# Study guide: a nanobody against the y4rA recombinase domain

The target is the tyrosine recombinase domain of y4rA, a putative integrase/recombinase from Sinorhizobium fredii. Enzymes of this family cut and rejoin DNA. The binder is a nanobody of 125 residues. Structures and binding changes alike are a prediction model's estimates; nothing here is measured in the lab.

Target sequence: SIPRAIGRDDVSRLLSSIDRDTPIGCRDYAMILALARLGLRSSEVVTLELDDIDWVAGRIRVRGKHGRNELPLPADVGEAIADYLWRARPRNASRRVFLRDKAPIRGFVGPSGLGSIVRRSLKRTGIDSPTKGTHQFRHGLASEMLRGGASLGEIGEVLGHRHVQTTAIYAKVDLDALRTLAL

Starting nanobody: QVQLVESGGGSVQAGGSLRLSCAASGRTSSIKSMAWFRQAPGKERENVAVIYSASGRPYYAESVKGRFTISRDNAKNTVYLQMNSLKPEDTAVYYCAASSVLLLPFRPPSSYDYWGQGTQVTVSS

Folding the sequences together gives this model.
């Protein structure tokens, strides 16, 4: 069985609760959206670098323990990152996309910073999520993929980020599940 | 292959309002962002406002912030520029532009793939 997962309505409530008009909210929204839409690990989000985003091709390179993976960049994730880069990301020598909000301004030291952001956001919104960590977003994505008709093998490919052929799997989830969830 | 057609330009007194429309046709699903540019006589074409296709999130040049509103009607594949509190310095030919690539806001004209013919806006004192 699939481990307990954050529900789609709770993900939507969490994202809607973030004040995107503040620099910190703008960043946090993009980071959490990446977790929810791409099923990324916290370490993959915080290590994302500016050159990992191919804006022309609409693809994103993910740095992993077993080498890099390349995924389609969903329009909403791309727009959230672009918004952060334009409005909120301070000028900085670091090539990391996402920077800390406290001096010294630089990339996150490790994934625990994003974990803390998620926990605070859940607490602020009163969401009683199944777990406290960021893995619940990966489990939530897997649940939506099953609801959209993806096989367990396809889900494994997406969450493992091992093949460039995962585009069809993401398109399946985007079309079926997201149309159902959009409102 | 996208076609853009602007309308709604005209003459107005300072303090007045106009609403520009940009109707898109063709392969409109490929559009990732749309923008309004303007070109005053003797000046370079400048970006006025940008709207992202997926989120609908808008961005404005400082000179128009608070006065102009960009919006879209997905059913009509049309983007609007509501221009309020118009000033003589807003006089220009206004162009609608679209990109099939997701751009950071306020990229130069060369970054946009598709252009409309332009519509004249004249603001008299």
């Amino acid at each position: 069985s699939i481990p307990r997962a954050i529900g789609r309505d709770d993900v939507s409530r969490l994202l809607s609760s973030i004040d995107r008009d503040t620099p910190i909210g703008c960043r946090d929204y993009a980071m959490i959206l990446a977790l929810a839409r791409l099923g990324l690990r916290s370490s993959e989000v915080v290590t994302l670098e500016l050159d990992d985003i191919d804006w022309v091709a609409g693809r994103i390179r993910v740095r992993g323990k077993h080498g890099r993976n390349e995924l389609p960049l969903p329009a909403d994730v791309g727009e959230a990152i672009a918004d952060y880069l334009w409005r909120a990301r301070p000028r900085n020598a670091s090539r990391r996309v996402f920077l800390r909000d406290k001096a010294p301004i630089r990339g996150f030291v490790g994934p625990s910073g994003l974990g803390s952001i998620v926990r605070r956001s859940l607490k602020r919104t009163g969401i009683d999520s199944p777990t406290k960590g960021t893995h619940q977003f990966r489990h939530g994505l897997a649940s939506e993929m099953l609801r959209g008709g993806a096989s367990l093998g396809e889900i494994g490919e997406v969450l493992g980020h091992r093949h460039v052929q995962t585009t069809a799997i993401y398109a399946k989830v985007d079309l079926d599940a997201l149309r159902t969830l959009a409102l | 292959q996208v076609q853009l057609v602007e309308s709604g330009g005209g003459s107005v007194q300072a303090g007045g309002s106009l609403r520009l429309s940009c109707a898109a046709s063709g392969r409109t699903s490929s559009i990732k962002s749309m923008a309004w540019f303007r070109q005053a006589p003797g000046k370079e074409r400048e970006n006025v406002a940008v709207i992202y296709s997926a989120s609908g999130r808008p961005y404005y040049a400082e000179s128009v912030k608070g006065r102009f509103t960009i919006s879209r009607d997905n059913a009509k594949n049309t983007v609007y520029l509501q221009m309020n509190s118009l000033k003589p310095e807003d006089t220009a030919v206004y162009y609608c532009a679209a990109s099939s690539v997701l751009l950071l806001p306020f990229r130069p004209p060369s970054s946009y793939d598709y252009w409309g013919q332009g519509t004249q806006v004249t603001v008299s004192s």

Residues are numbered sequentially along each chain as shown.

## How the starting design sits

Two of the nanobody's loops, CDR2 and CDR3, make the modelled contacts. They meet a helical stretch of the target running from Ala75 to Arg87, plus loop residues Arg20, Asp21, Trp55 and Val56.

In CDR2, the binder's Tyr52 rests against Glu79 and Ala82, and Ala54 touches Ala75. Ser55 hydrogen-bonds to Glu79 through both its backbone and its side chain. Arg57 forms salt bridges with Asp21 and Asp83, despite lying near two like charges, Arg20 and Arg87. Tyr59 hydrogen-bonds to Asp83 and leans on Trp86.

In CDR3, Val101 and Leu102 meet the target around Trp55, Leu104 covers Ala82 and Leu85, and Pro105 and Phe106 both lie against Trp86. This design is the first parent.

## Y52F/S53A/S55G

Problem: I'd welcome your opinion on whether Y52F/S53A/S55G, three swaps in CDR2, pushes the affinity of the binder up or down.

Solution: Down, by prediction, so the parent stays. In the parent, Tyr52 touches the target's Glu79 and Ala82, Ser53 only grazes Glu79, and Ser55 hydrogen-bonds to Glu79. The model finds no reliable placement for the mutant. Losing the Ser55 hydroxyl may hurt, but the three swaps come together and none can be singled out.

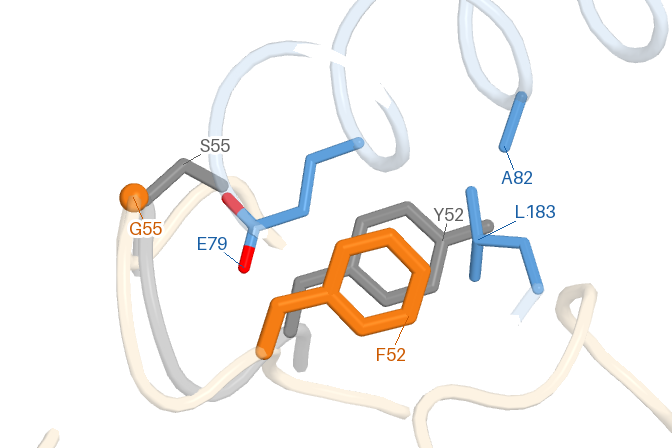
Y52F and S55G near the target's Glu79, Ala82 and Leu183, with old side chains gray, new ones orange and target residues blue. In every panel, a dashed line is a polar contact in that particular model; the discussion ignores those that don't recur across predictions.

## R57E

Problem: Predict the consequence of R57E, in CDR2, for target engagement.

Solution: Probably weaker engagement, and the parent stays. Arg57 bridges to the target's Asp21 and Asp83. The mutant's own contacts can't be read with confidence, but the likely reason is charge: glutamate gives up both salt bridges and sets a negative group near two acids. Any relief from the neighboring Arg20 and Arg87 doesn't appear to make up for that.

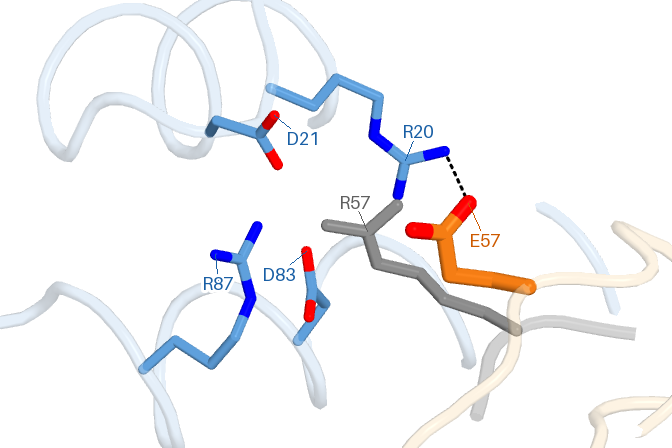
R57E with the target's Arg20, Asp21, Asp83 and Arg87.

## F106W

Problem: Does the F106W variant, changed in CDR3, lose affinity for the target?

Solution: Yes, affinity is predicted to be lost, and the parent stays. Phe106 lies against the target's Trp86. Tryptophan is also aromatic, so lack of an aromatic ring can't be the trouble. Its greater bulk may be, though the model gives no dependable pose to confirm this.

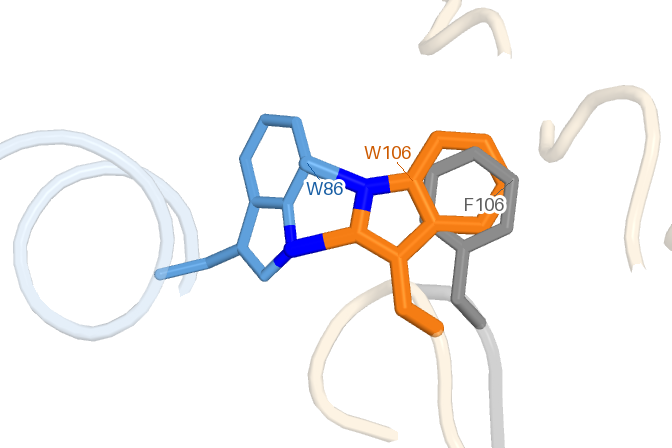
F106W beside the target's Trp86.

## F106L

Problem: Pick the right word for the F106L variant's binding: stronger or weaker?

Solution: Neither; the two are predicted to be about equal, and the parent is kept. Leu106 still rests on the target's Trp86, just as Phe106 does. This suggests that a greasy side chain of moderate size is enough here and that the aromatic ring is not essential.

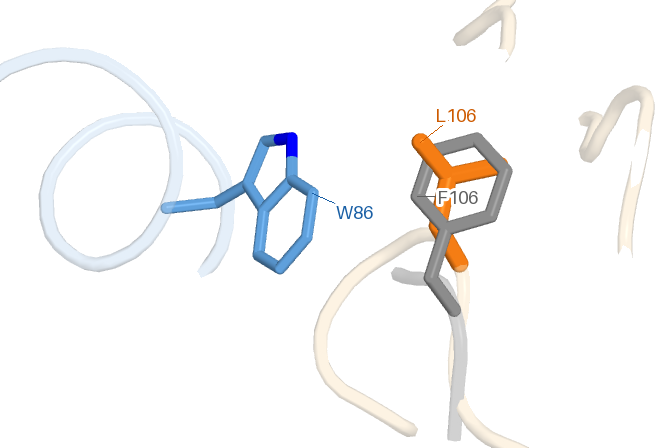
F106L beside the target's Trp86.

## A54L

Problem: Consider A54L, in CDR2. Does it raise, lower, or preserve binding to the target?

Solution: It raises it, and by a large margin in the prediction, so this mutant becomes the parent. Ala54 touches only Ala75 of the target; Leu54 reaches Asp76 as well. The backbone hydrogen bond from position 54 to Glu79 survives, and the backbone of the binder's Pro58 gains one to Arg87. The larger hydrophobic side chain probably helps by covering more of the target's surface.

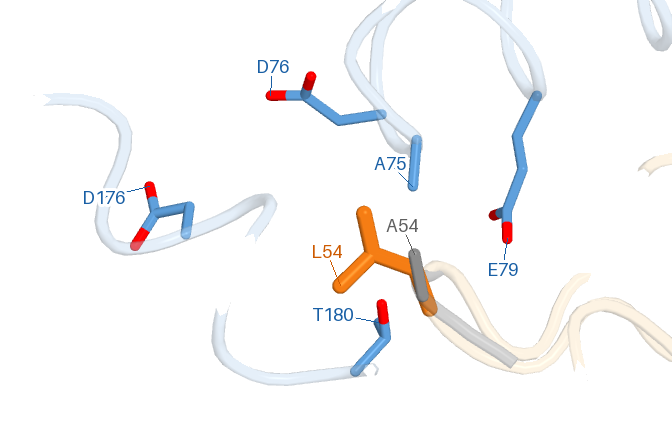
A54L with the target's Ala75, Asp76, Glu79, Asp176 and Thr180.

## L104P

Problem: I'd welcome your opinion on whether L104P, in CDR3, pushes the affinity of the binder up or down.

Solution: Down, and far down, by prediction; the parent with Leu54 stays. In that parent, Leu104 touches the target's Trp55, Ala82 and Leu85. Pro104 keeps only Trp55. The smaller, stiffer residue gives up hydrophobic contact, which plausibly explains the drop.

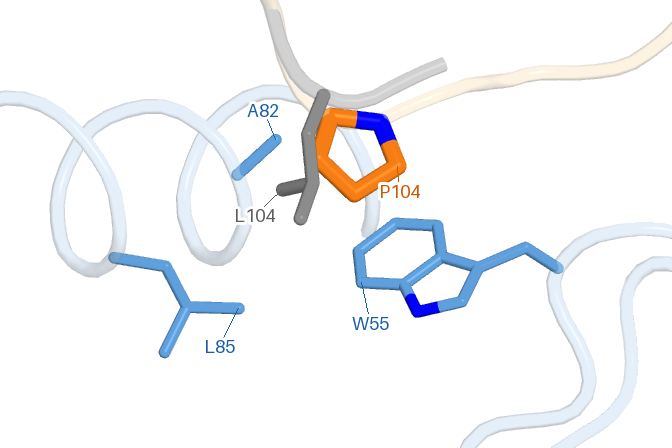
L104P with the target's Trp55, Ala82 and Leu85.

## L54M/Y59W/P105I

Problem: Predict the consequence of L54M/Y59W/P105I, two swaps in CDR2 and one in CDR3, for target engagement.

Solution: Probably much weaker engagement, so the parent stays. Before the change, Leu54 covers the target's Ala75 and Asp76, Tyr59 hydrogen-bonds to Asp83 and touches Trp86 and Arg87, and Pro105 lies on Trp86. The model can't place the mutant reliably. Tryptophan lacks tyrosine's hydroxyl, which could matter, but the trio can't be untangled.

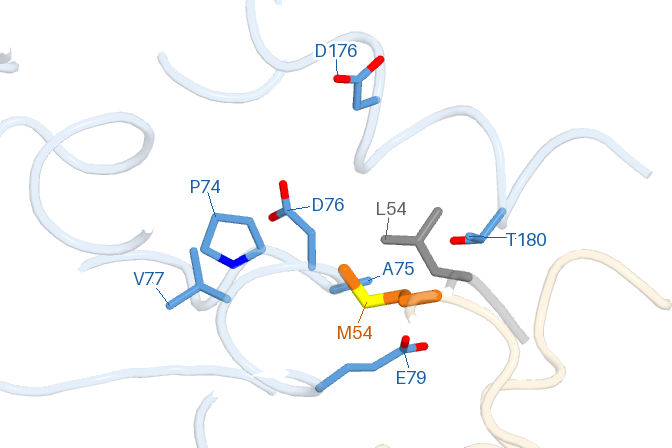
L54M laid onto the earlier design's pose, with the target's Pro74, Ala75, Asp76, Val77, Glu79, Asp176 and Thr180.

## T28Y/S29W/Y52H

Problem: Does the T28Y/S29W/Y52H variant, changed twice in CDR1 and once in CDR2, lose affinity for the target?

Solution: Yes, a large loss is predicted, and the parent stays. Thr28 and Ser29 have no lasting contact with the target, whereas Tyr52 touches Glu79 and Ala82. Histidine is smaller and more polar than tyrosine, so it may suit that spot less well. Two bulky newcomers in CDR1 could equally be to blame, and the uncertain pose doesn't decide between them.

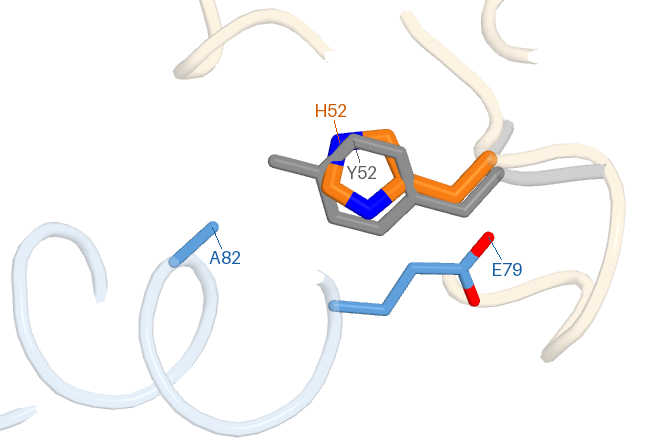
Y52H with the target's Glu79 and Ala82.

## L104G

Problem: Pick the right word for the L104G variant's binding: stronger or weaker?

Solution: Weaker, and by a wide margin in the prediction; the parent stays. Leu104 meets the target's Trp55, Ala82 and Leu85. Glycine has no side chain to replace that hydrophobic cover, which probably accounts for the loss, even though the mutant's pose is unclear.

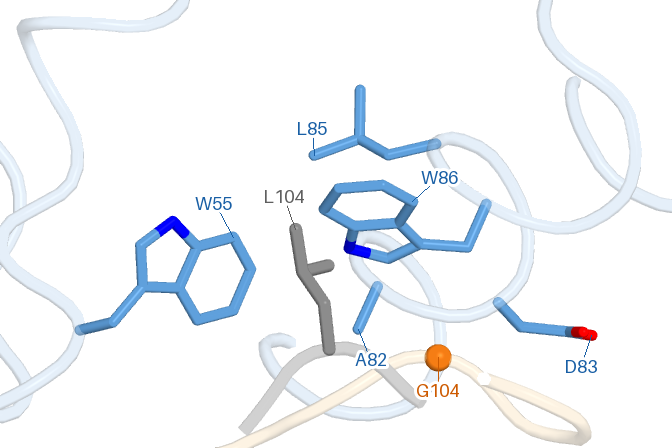
L104G with the target's Trp55, Ala82, Asp83, Leu85 and Trp86.

## L104R

Problem: Consider L104R. Does it raise, lower, or preserve binding to the target?

Solution: It lowers it, with a large predicted drop, and the parent stays. Arginine is long enough to reach the target, but it brings a positive charge to a place where leucine meets the mostly nonpolar Trp55, Ala82 and Leu85. That mismatch is the likely reason, though no trustworthy pose shows where Arg104 goes.

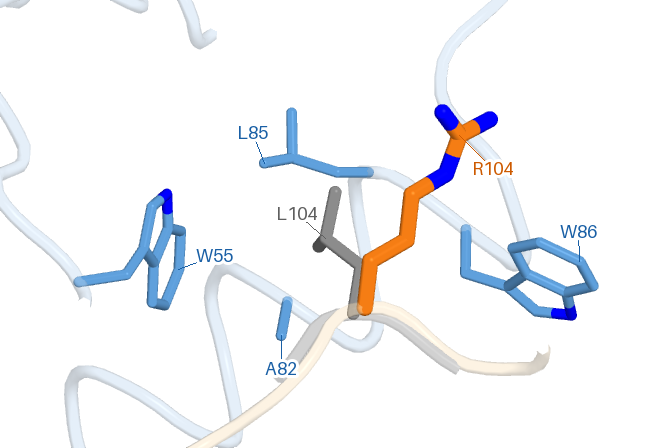
L104R laid onto the earlier design's pose, with the target's Trp55, Ala82, Leu85 and Trp86.

## P58E

Problem: I'd welcome your opinion on whether P58E, in CDR2, pushes the affinity of the binder up or down.

Solution: Up, by prediction, and this mutant becomes the parent. The contacts don't explain why. The backbone at position 58 keeps its hydrogen bond to the target's Arg87, the new glutamate side chain makes no listed contact, and the binder's Arg57 even loses its packing against Asp83.

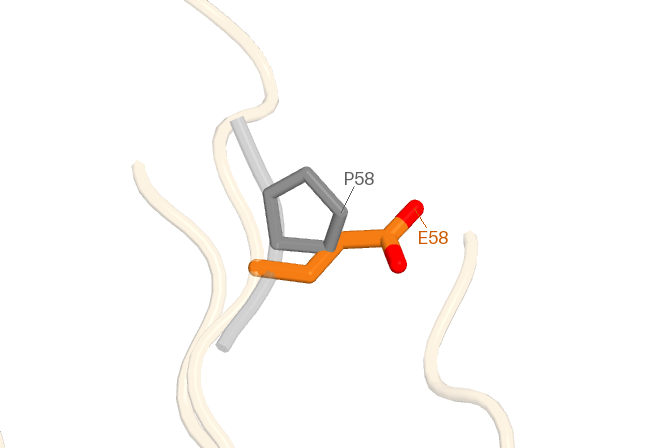
P58E, with no target residue close enough to be drawn.

## L104P with Glu58 in place

Problem: Predict the consequence of L104P, now made on the parent carrying Leu54 and Glu58, for target engagement.

Solution: Probably far weaker engagement, so the parent stays. Leu104 again touches the target's Trp55, Ala82 and Leu85, and this time the model settles on no clear pose for the proline mutant. Reduced hydrophobic cover remains a reasonable explanation.

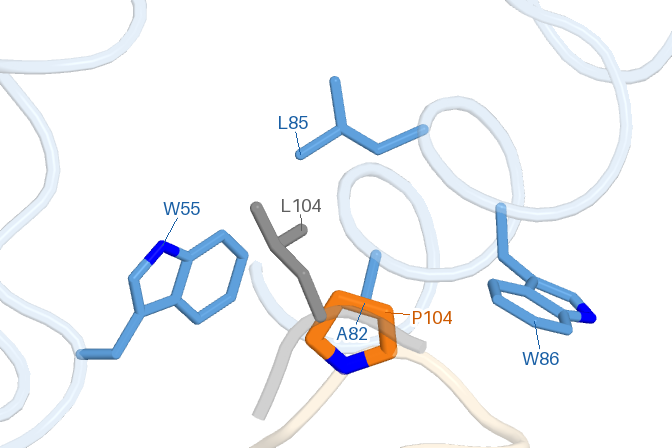
L104P with the target's Trp55, Ala82, Leu85 and Trp86.

## S55P

Problem: Does the S55P variant, changed in CDR2, lose affinity for the target?

Solution: Yes, heavily, by prediction, and the parent stays. Ser55 hydrogen-bonds to the target's Glu79 through both backbone and side chain. Proline has no hydroxyl and constrains the backbone, so both bonds are probably at risk, though the mutant's pose is too uncertain to show it.

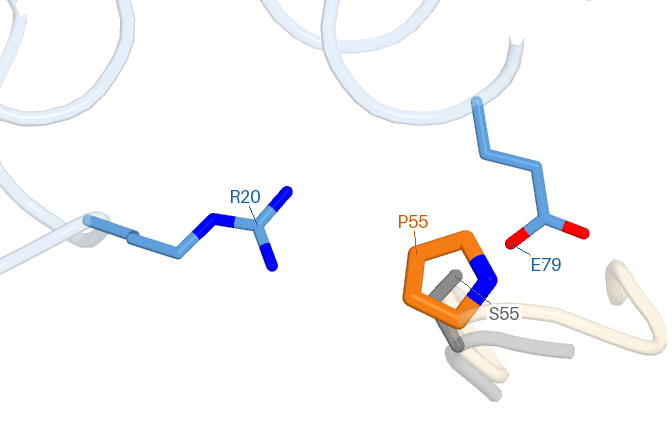
S55P laid onto the earlier design's pose, with the target's Arg20 and Glu79.

## L102K

Problem: Pick the right word for the L102K variant's binding, with the swap in CDR3: stronger or weaker?

Solution: Weaker, by a large predicted margin; the parent stays. Leu102 nestles against the target's Trp55, Gly78 and Glu79. Lysine might be expected to welcome Glu79's negative charge, but losing a hydrophobic side chain there seems to cost more. The mutant's pose remains unresolved.

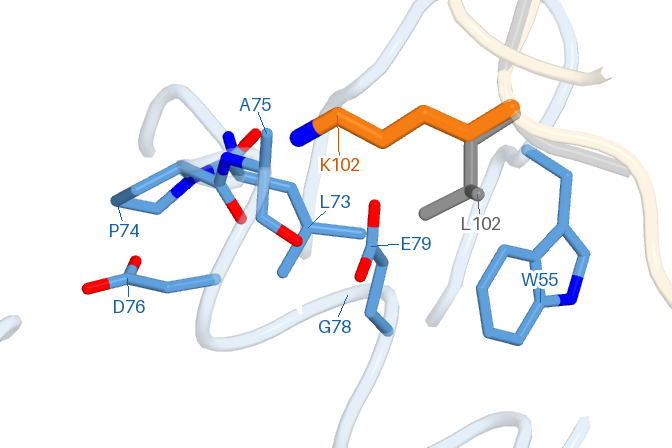
L102K laid onto the earlier design's pose, with the target's Trp55, Leu73, Pro74, Ala75, Asp76, Gly78 and Glu79.

## L102D

Problem: Consider L102D. Does it raise, lower, or preserve binding to the target?

Solution: It lowers it, again by a large predicted margin, and the parent stays. Aspartate replaces the greasy leucine beside Trp55 with a shorter, charged group, and its negative charge would sit near the target's Glu79. Both effects plausibly hurt, though no firm pose is available.

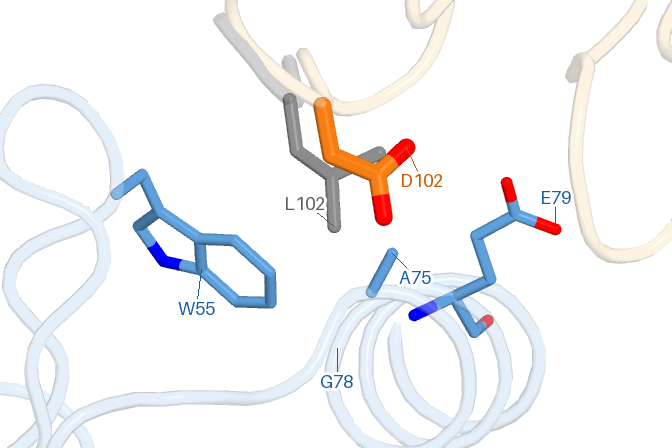
L102D laid onto the earlier design's pose, with the target's Trp55, Ala75, Gly78 and Glu79.

## Y52F/L104P/S111T

Problem: I'd welcome your opinion on whether Y52F/L104P/S111T, one swap in CDR2 and two in CDR3, pushes the affinity of the binder up or down.

Solution: Up, by prediction, and the mutant becomes the parent. Phe52 keeps tyrosine's contacts with the target's Glu79 and Ala82. Pro104 keeps Trp55 but loses Ala82 and Leu85, position 111 has no lasting contact before or after, and Arg57 regains its packing on Asp83. L104P alone on this same parent is predicted to be far worse, so Y52F, S111T or both must offset it; the contacts don't show how.

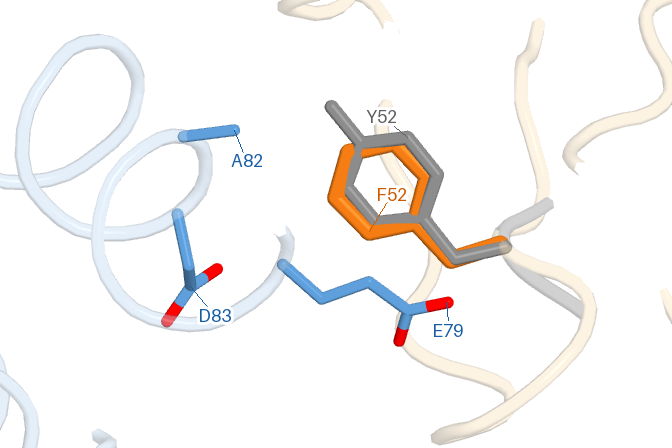
Y52F with the target's Glu79, Ala82 and Asp83.

## The best design

The last parent is the overall best, predicted to bind far better than the starting design. It carries Y52F/A54L/P58E/L104P/S111T.

Best design: QVQLVESGGGSVQAGGSLRLSCAASGRTSSIKSMAWFRQAPGKERENVAVIFSLSGREYYAESVKGRFTISRDNAKNTVYLQMNSLKPEDTAVYYCAASSVLLPPFRPPSTYDYWGQGTQVTVSS

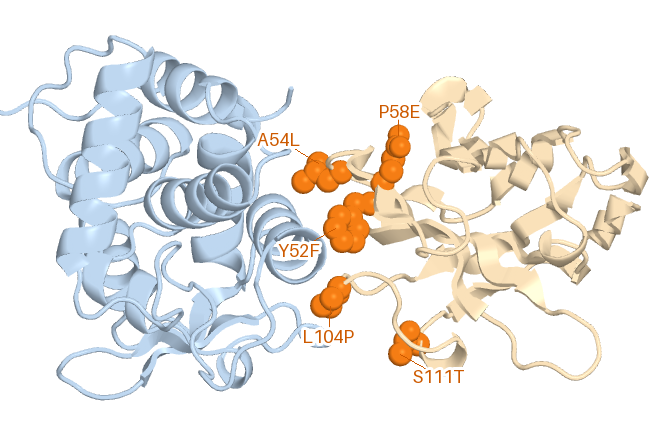
The whole final complex, with the target pale blue, the binder pale orange and the side chains that differ from the start as orange spheres.

## What this target wants from a binder

The predictions favor a CDR2 that combines hydrophobic cover with well-placed polar groups. At position 54, leucine does far better than alanine against the target's Ala75 and Asp76; methionine is tried only alongside other swaps, so it remains unjudged. Position 55 favors serine, which bonds to Glu79, and proline should be avoided. Position 57 favors arginine, facing Asp21 and Asp83, over glutamate. Glutamate at 58 is predicted to help, for reasons the contacts leave open. Tyr59 bonds to Asp83 and is worth keeping, although its only replacement is tested in company.

In CDR3, position 102 favors leucine against Trp55, Gly78 and Glu79, and a charge of either sign is predicted to be costly. Position 106 accepts phenylalanine or leucine against Trp86, but not the bulkier tryptophan.

Positions 52 and 104 call for more care. With Tyr52 in place, leucine at 104 is favored over glycine, arginine and proline. Proline succeeds only together with Phe52 and Thr111, and which partner matters is unknown. Phe52 itself also appears in a losing trio, so its value may depend on what surrounds it. The wider lesson is that a swap's predicted effect belongs to its background, and a residue that fails alone may still work in combination.